# Reshaping a minibinder against a Gp49-like protein

The target was the phage-derived Gp49-like protein from Bacteroidota, or possibly one domain of it.

Target sequence: MENFYLIDFCDEYKFKVYLNGSNSDVTKKFTEINRNAKLINKFVIVLEAVKQNIANKAQFNFESKCDLGDIYAIKVDIHRFYTLCCKSRGYRELYICRYGKKQSQQNTKKLTTTIESIHKISIQKLLK

Starting binder sequence: ESLKRRIYRVAMKMAVYTVLAKYPGLSDEEIIAKAREQYEDYKAQVSDPEEIKELDRLFEEAAEEFAAQ

The binder, a three-helix protein of 69 residues, sat against a largely helical site. Its first helix lay across the target's hydrophobic Ile7, Phe30, Ile40, Val44 and Ile45. Its second helix met the more polar stretch around target Arg35 and Asn36, and its C-terminal end reached target Lys128.

All structures and outcomes described here were computed, and none was measured in an experiment. Each variant was made from the best design so far, called the current lead, and compared with it.

## 1. K13F

Binder Lys13, in helix 1, had no steady contact with the target. Replacing it with phenylalanine was predicted to destabilize the complex severely. The variant could not be placed on the target with confidence, so no new contacts explain the result. Trading a charge for a greasy ring may have been a poor match for this position's surroundings.

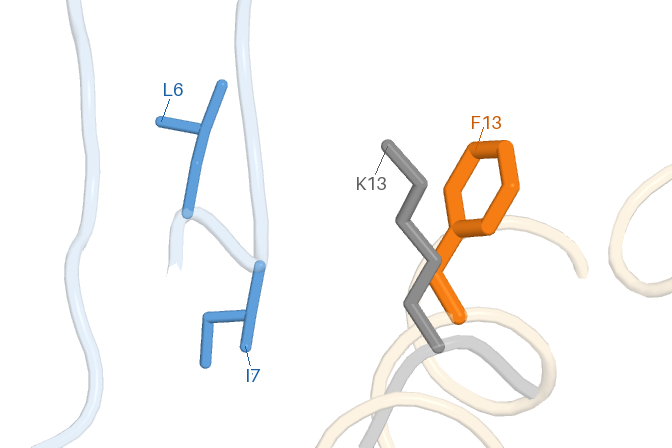
The K13F edit near target Leu6 and Ile7, with the old side chain in gray, the new one in orange and target residues in blue. The close-ups each come from a single predicted structure, whose polar contacts are dashed; the text counts only contacts that most of the models share.

## 2. A21N

Asparagine replaced binder Ala21, a helix 1 residue that grazed target Gly21 and Thr27. The predicted complex was far less stable, and no reliable binding arrangement emerged. Asparagine is larger, more polar and less suited to a helix than alanine, and any of these differences could have mattered.

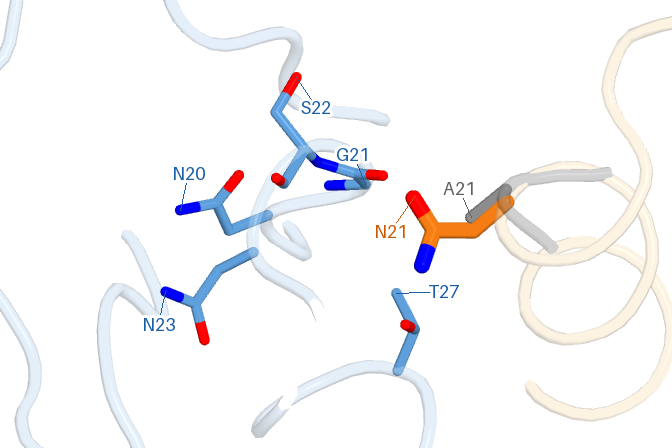
The A21N edit, overlaid on the earlier design's pose, near target Asn20, Gly21, Ser22, Asn23 and Thr27.

## 3. F66Y

In helix 3, binder Phe66 rested against target Lys128 and hydrogen-bonded to it through the binder backbone. Tyrosine, which adds only a hydroxyl, was predicted to destabilize the complex. The binder's placement became uncertain, perhaps because the ring's surroundings offered the new polar group no partner.

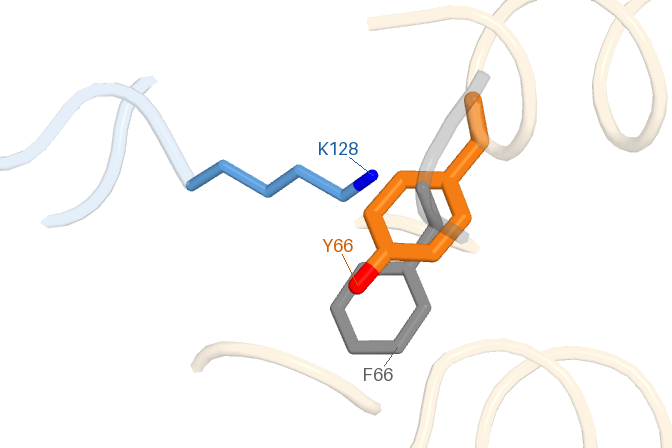
The F66Y edit beside target Lys128.

## 4. Q45I

Binder Gln45, in helix 2, hydrogen-bonded to the backbone of target Arg35 and Ala37 and lay against Asn36 and Ala37. With isoleucine there, predicted stability fell sharply and the binding mode was unresolved. An isoleucine side chain cannot make hydrogen bonds, so losing the glutamine amide was a likely cause.

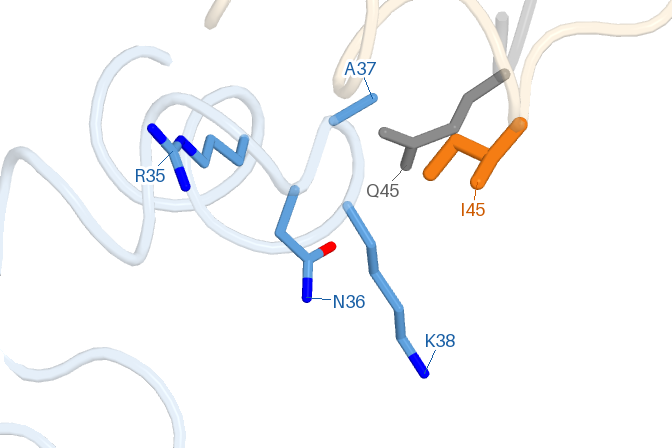
The Q45I edit with target Arg35, Asn36, Ala37 and Lys38.

## 5. Q45M

Methionine, unbranched and close to glutamine in length, took the place of the same Gln45 that bonded to the target backbone. This edit too was predicted to destabilize the complex greatly, leaving no dependable pose. That two differently shaped nonpolar residues fared alike suggests that the position depended on hydrogen bonding.

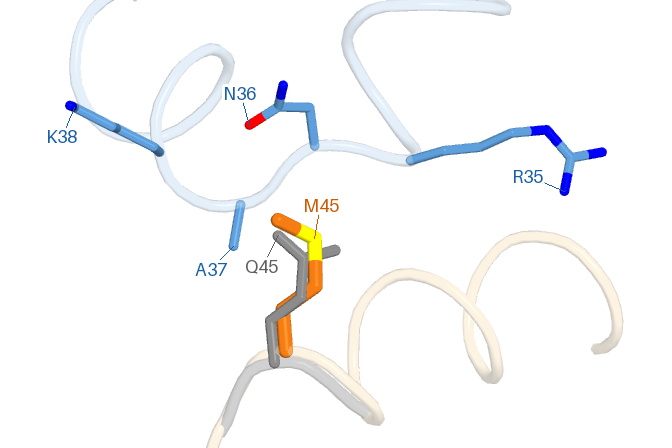
The Q45M edit, overlaid on the earlier design's pose, with target Arg35, Asn36, Ala37 and Lys38.

## 6. I7Y

Binder Ile7, in helix 1, nestled against target Asn41, Val44 and Ile45. Changing it to tyrosine brought a large predicted loss of stability, and the binder's position could no longer be trusted. A long aromatic side chain probably did not fit where the two helices met.

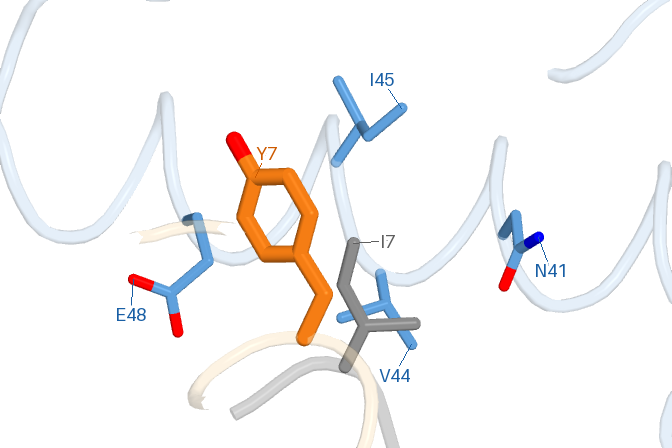
The I7Y edit with target Asn41, Val44, Ile45 and Glu48.

## 7. F66N

This variant put asparagine in place of binder Phe66, the ring lying against target Lys128. It was predicted to destabilize the complex heavily and gave no clear docking geometry. Together with the milder loss for tyrosine, this suggests a preference for a large, fully nonpolar side chain, which could support both the lysine contact and the binder's fold.

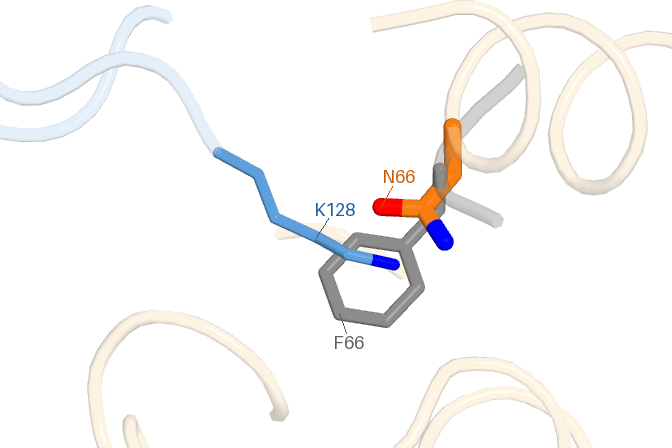
The F66N edit beside target Lys128.

## 8. A67W

Binder Ala67, in helix 3, only brushed target Lys128. Tryptophan at this position lowered the predicted stability of the complex. Despite its size, the new ring made the same marginal contact, so it apparently added hydrophobic bulk without burying it against the target.

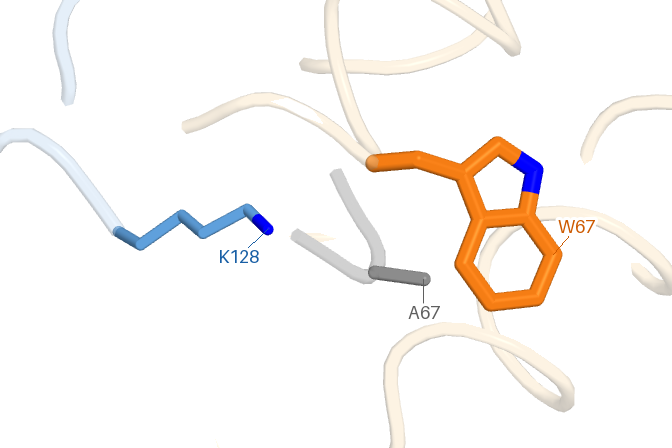
The A67W edit beside target Lys128.

## 9. I7L

Binder Ile7, in contact with target Asn41, Val44 and Ile45, was exchanged for its isomer leucine. The edit was predicted to destabilize the complex, and the starting design remained the current lead. Leucine kept target Val44 and Ile45 but touched Glu48 in place of Asn41. As with tyrosine, the likely problem was shape, since being hydrophobic was not enough.

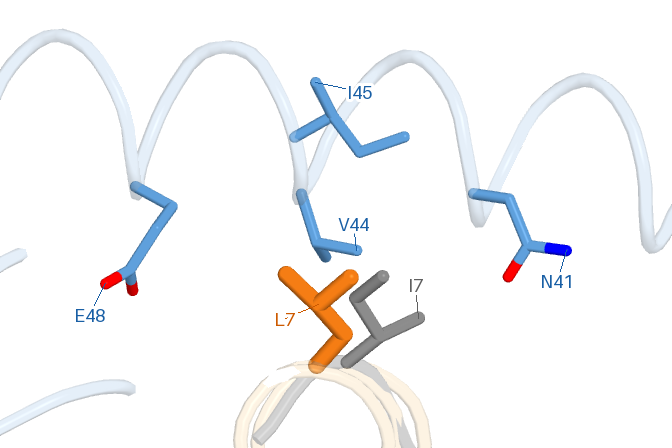
The I7L edit with target Asn41, Val44, Ile45 and Glu48.

## 10. L3G

Near the start of helix 1, binder Leu3 made no lasting contact with the target. Cutting it back to glycine was predicted to stabilize the complex greatly, and this variant became the current lead. Glycine had no steady contact either, but nearby binder Arg6 gained a salt bridge to target Glu12. Removing bulk may have let the end of the helix settle more favorably.

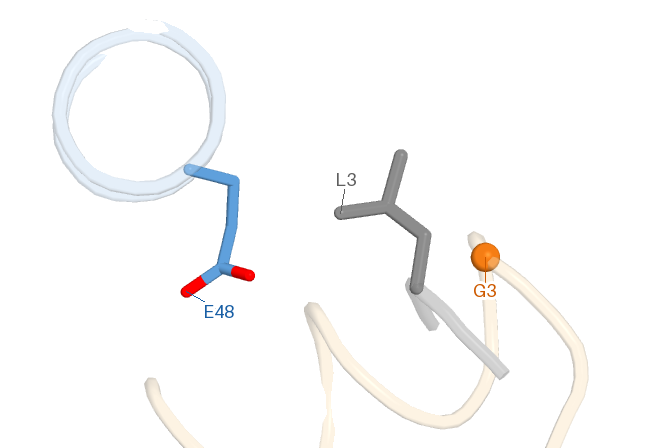
The L3G edit near target Glu48.

## 11. G3Y

The current lead's Gly3, which had no steady target partner, was changed to tyrosine. Predicted stability dropped steeply, so glycine stayed. The tyrosine only skimmed target Ile45. Both leucine and tyrosine fared much worse than glycine, which points to a need for small size or backbone flexibility here.

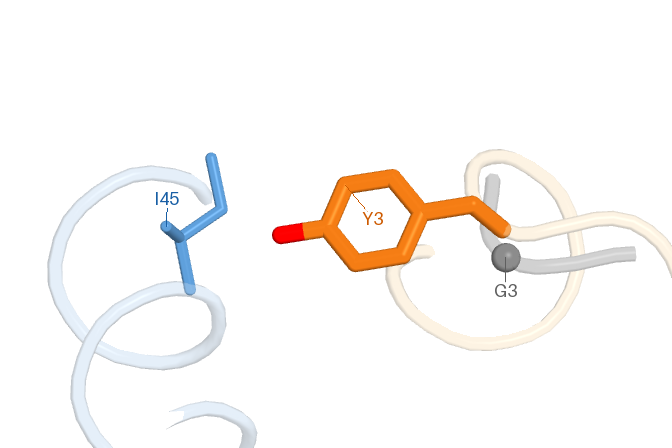
The G3Y edit near target Ile45.

## 12. Y39F

Binder Tyr39, in helix 2, did not consistently touch the target. Removing its hydroxyl to give phenylalanine was predicted to stabilize the complex, and the edit joined L3G in the current lead. Phe39 also stayed out of the interface, so target contacts do not explain the gain. Better packing within the binder is one possibility.

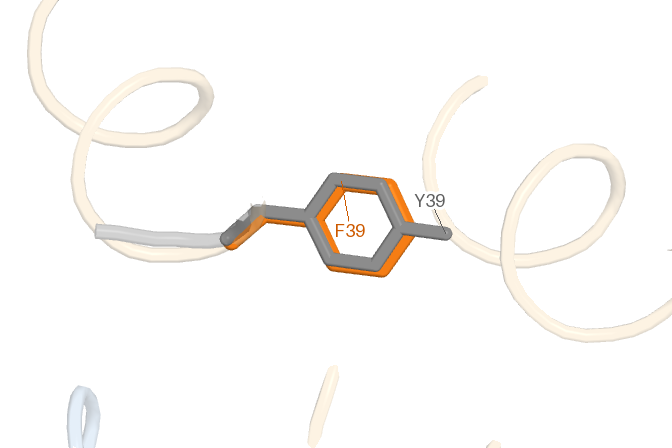
The Y39F edit, with no target residue close enough to be drawn.

## 13. P49E

Glutamate replaced binder Pro49, a helix 3 residue without a steady target contact. The predicted stability was essentially unchanged, and the edit was not carried forward. Glu49 likewise found no partner on the target. Tolerance of two such different residues suggests an undemanding position away from the interface.

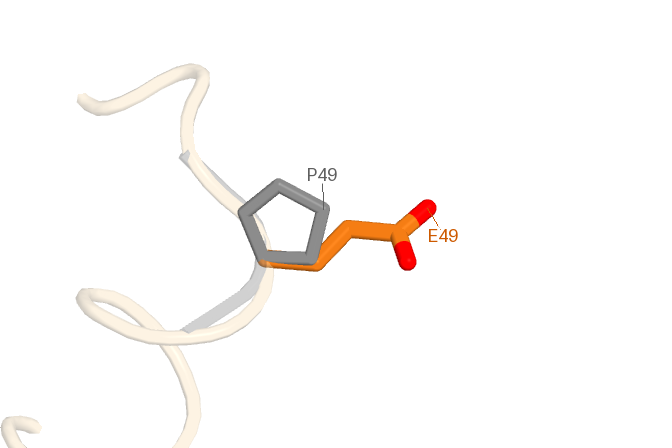
The P49E edit, with no target residue near enough to show.

## 14. A15K

Binder Ala15, in helix 1, sat against target Asn34. A lysine here made the modelled complex more stable and was added to the current lead.

Lys15 kept the packing and also hydrogen-bonded to the backbone of target Asn34. Elsewhere, binder Lys13 gained a salt bridge to target Asp8, the backbone of binder Met14 bonded to target Asn34, and binder Tyr17 met target Leu6. In exchange, binder Arg6, Thr18 and Pro24 lost contacts with target Glu12, Leu19 and Tyr5, respectively. The benefit may have come from both the lysine's reach and a small reseating of the helix.

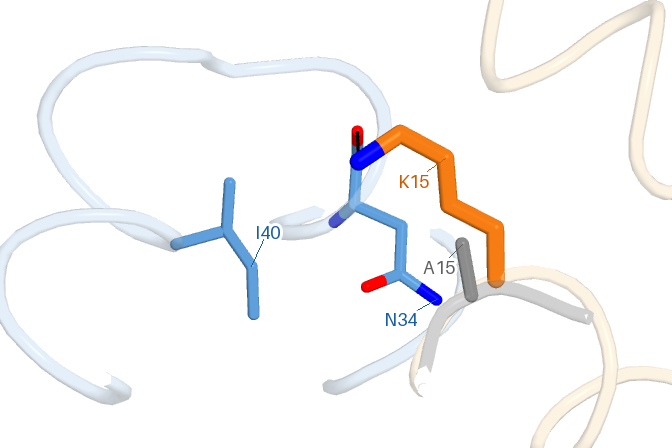
The A15K edit with target Asn34 and Ile40.

## 15. Q38D

In helix 2, binder Gln38 lay against target Thr31, Asn34 and Arg35 and hydrogen-bonded to Asn34. Aspartate was predicted to destabilize the complex. It formed a salt bridge with target Arg35 but no longer reached Thr31 or Asn34, and helix 1 contacts shifted, with binder Met14 losing target Ile40. The new charge pair apparently could not repay the loss of glutamine's broader fit.

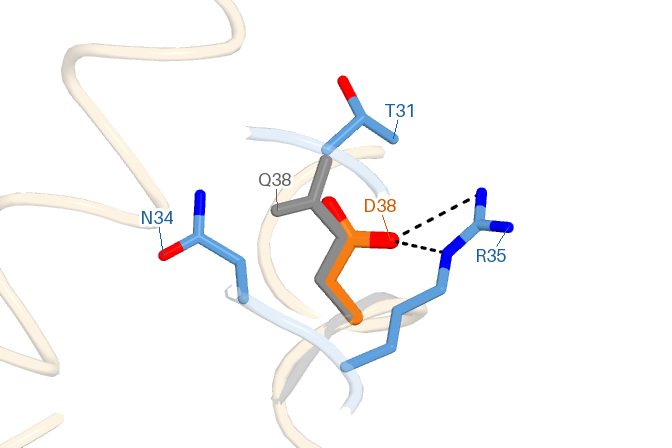
The Q38D edit with target Thr31, Asn34 and Arg35.

## 16. R6N

Binder Arg6, in helix 1, leaned on target Glu48 and formed a salt bridge with it, while lying near the like charge of target Lys51. Substituting asparagine reduced the predicted stability. Asn6 made only a hydrogen bond to Glu48, and binder Tyr17 and Thr18 lost some packing. The salt bridge was probably worth more than relief from the nearby repulsion.

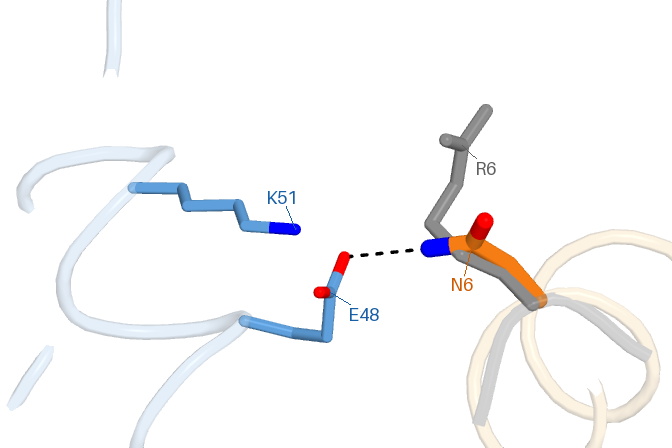
The R6N edit with target Glu48 and Lys51.

## 17. E37D

Binder Glu37, in helix 2, made only glancing contact with target Arg35. Shortening it to aspartate left the predicted stability about the same, and the current lead was retained. Asp37 formed a salt bridge and a backbone hydrogen bond to that arginine. Such pairs at an interface's edge may add little because water competes for both partners.

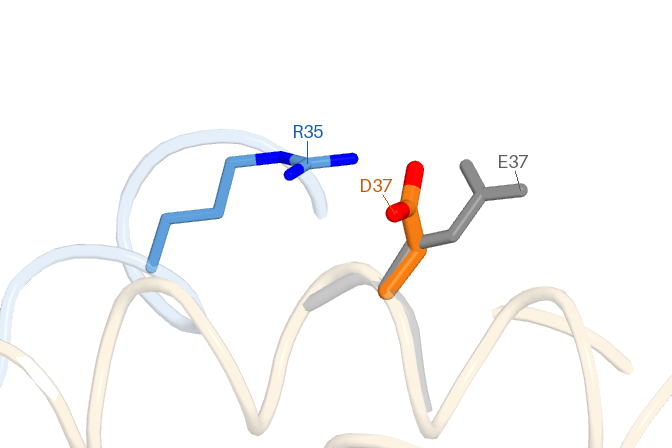
The E37D edit beside target Arg35.

## The resulting design and what the target favors

The best design combined L3G, Y39F and A15K. Its complex was predicted to be far more stable than the starting one, with a confidently modelled interface.

Final binder sequence: ESGKRRIYRVAMKMKVYTVLAKYPGLSDEEIIAKAREQFEDYKAQVSDPEEIKELDRLFEEAAEEFAAQ

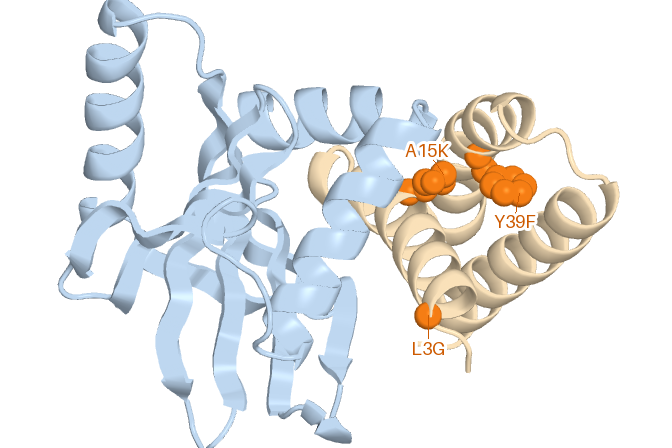
The whole final complex, with the target in pale blue, the binder in pale orange and the side chains that differ from the start as orange spheres.

The predictions favor a binder with a closely fitted hydrophobic face on helix 1. Isoleucine at position 7 suited target Asn41, Val44 and Ile45 better than leucine or tyrosine. Binder Val10, Met14 and Tyr17 extended that face, with Met14 touching target Ile7, Phe30, Ile40 and Phe43, although these binder positions were not varied.

Around this face, the predictions favor long polar side chains: binder Arg6 for target Glu48, Lys13 for target Asp8, Lys15 and Gln38 for target Asn34, and Gln45 for the target backbone at Arg35 and Ala37. Phenylalanine was preferred at binder position 66, beside target Lys128, and at position 39, outside the interface. Small residues did best at binder positions 3 and 21, which held glycine and alanine.

The modelled results argue against adding bulk at binder positions 3, 7, 21 or 67, making 13 or 45 nonpolar, adding polarity at 66, or shortening 6 or 38. They also show that a new salt bridge need not improve predicted binding, while an edit with no steady target contact can.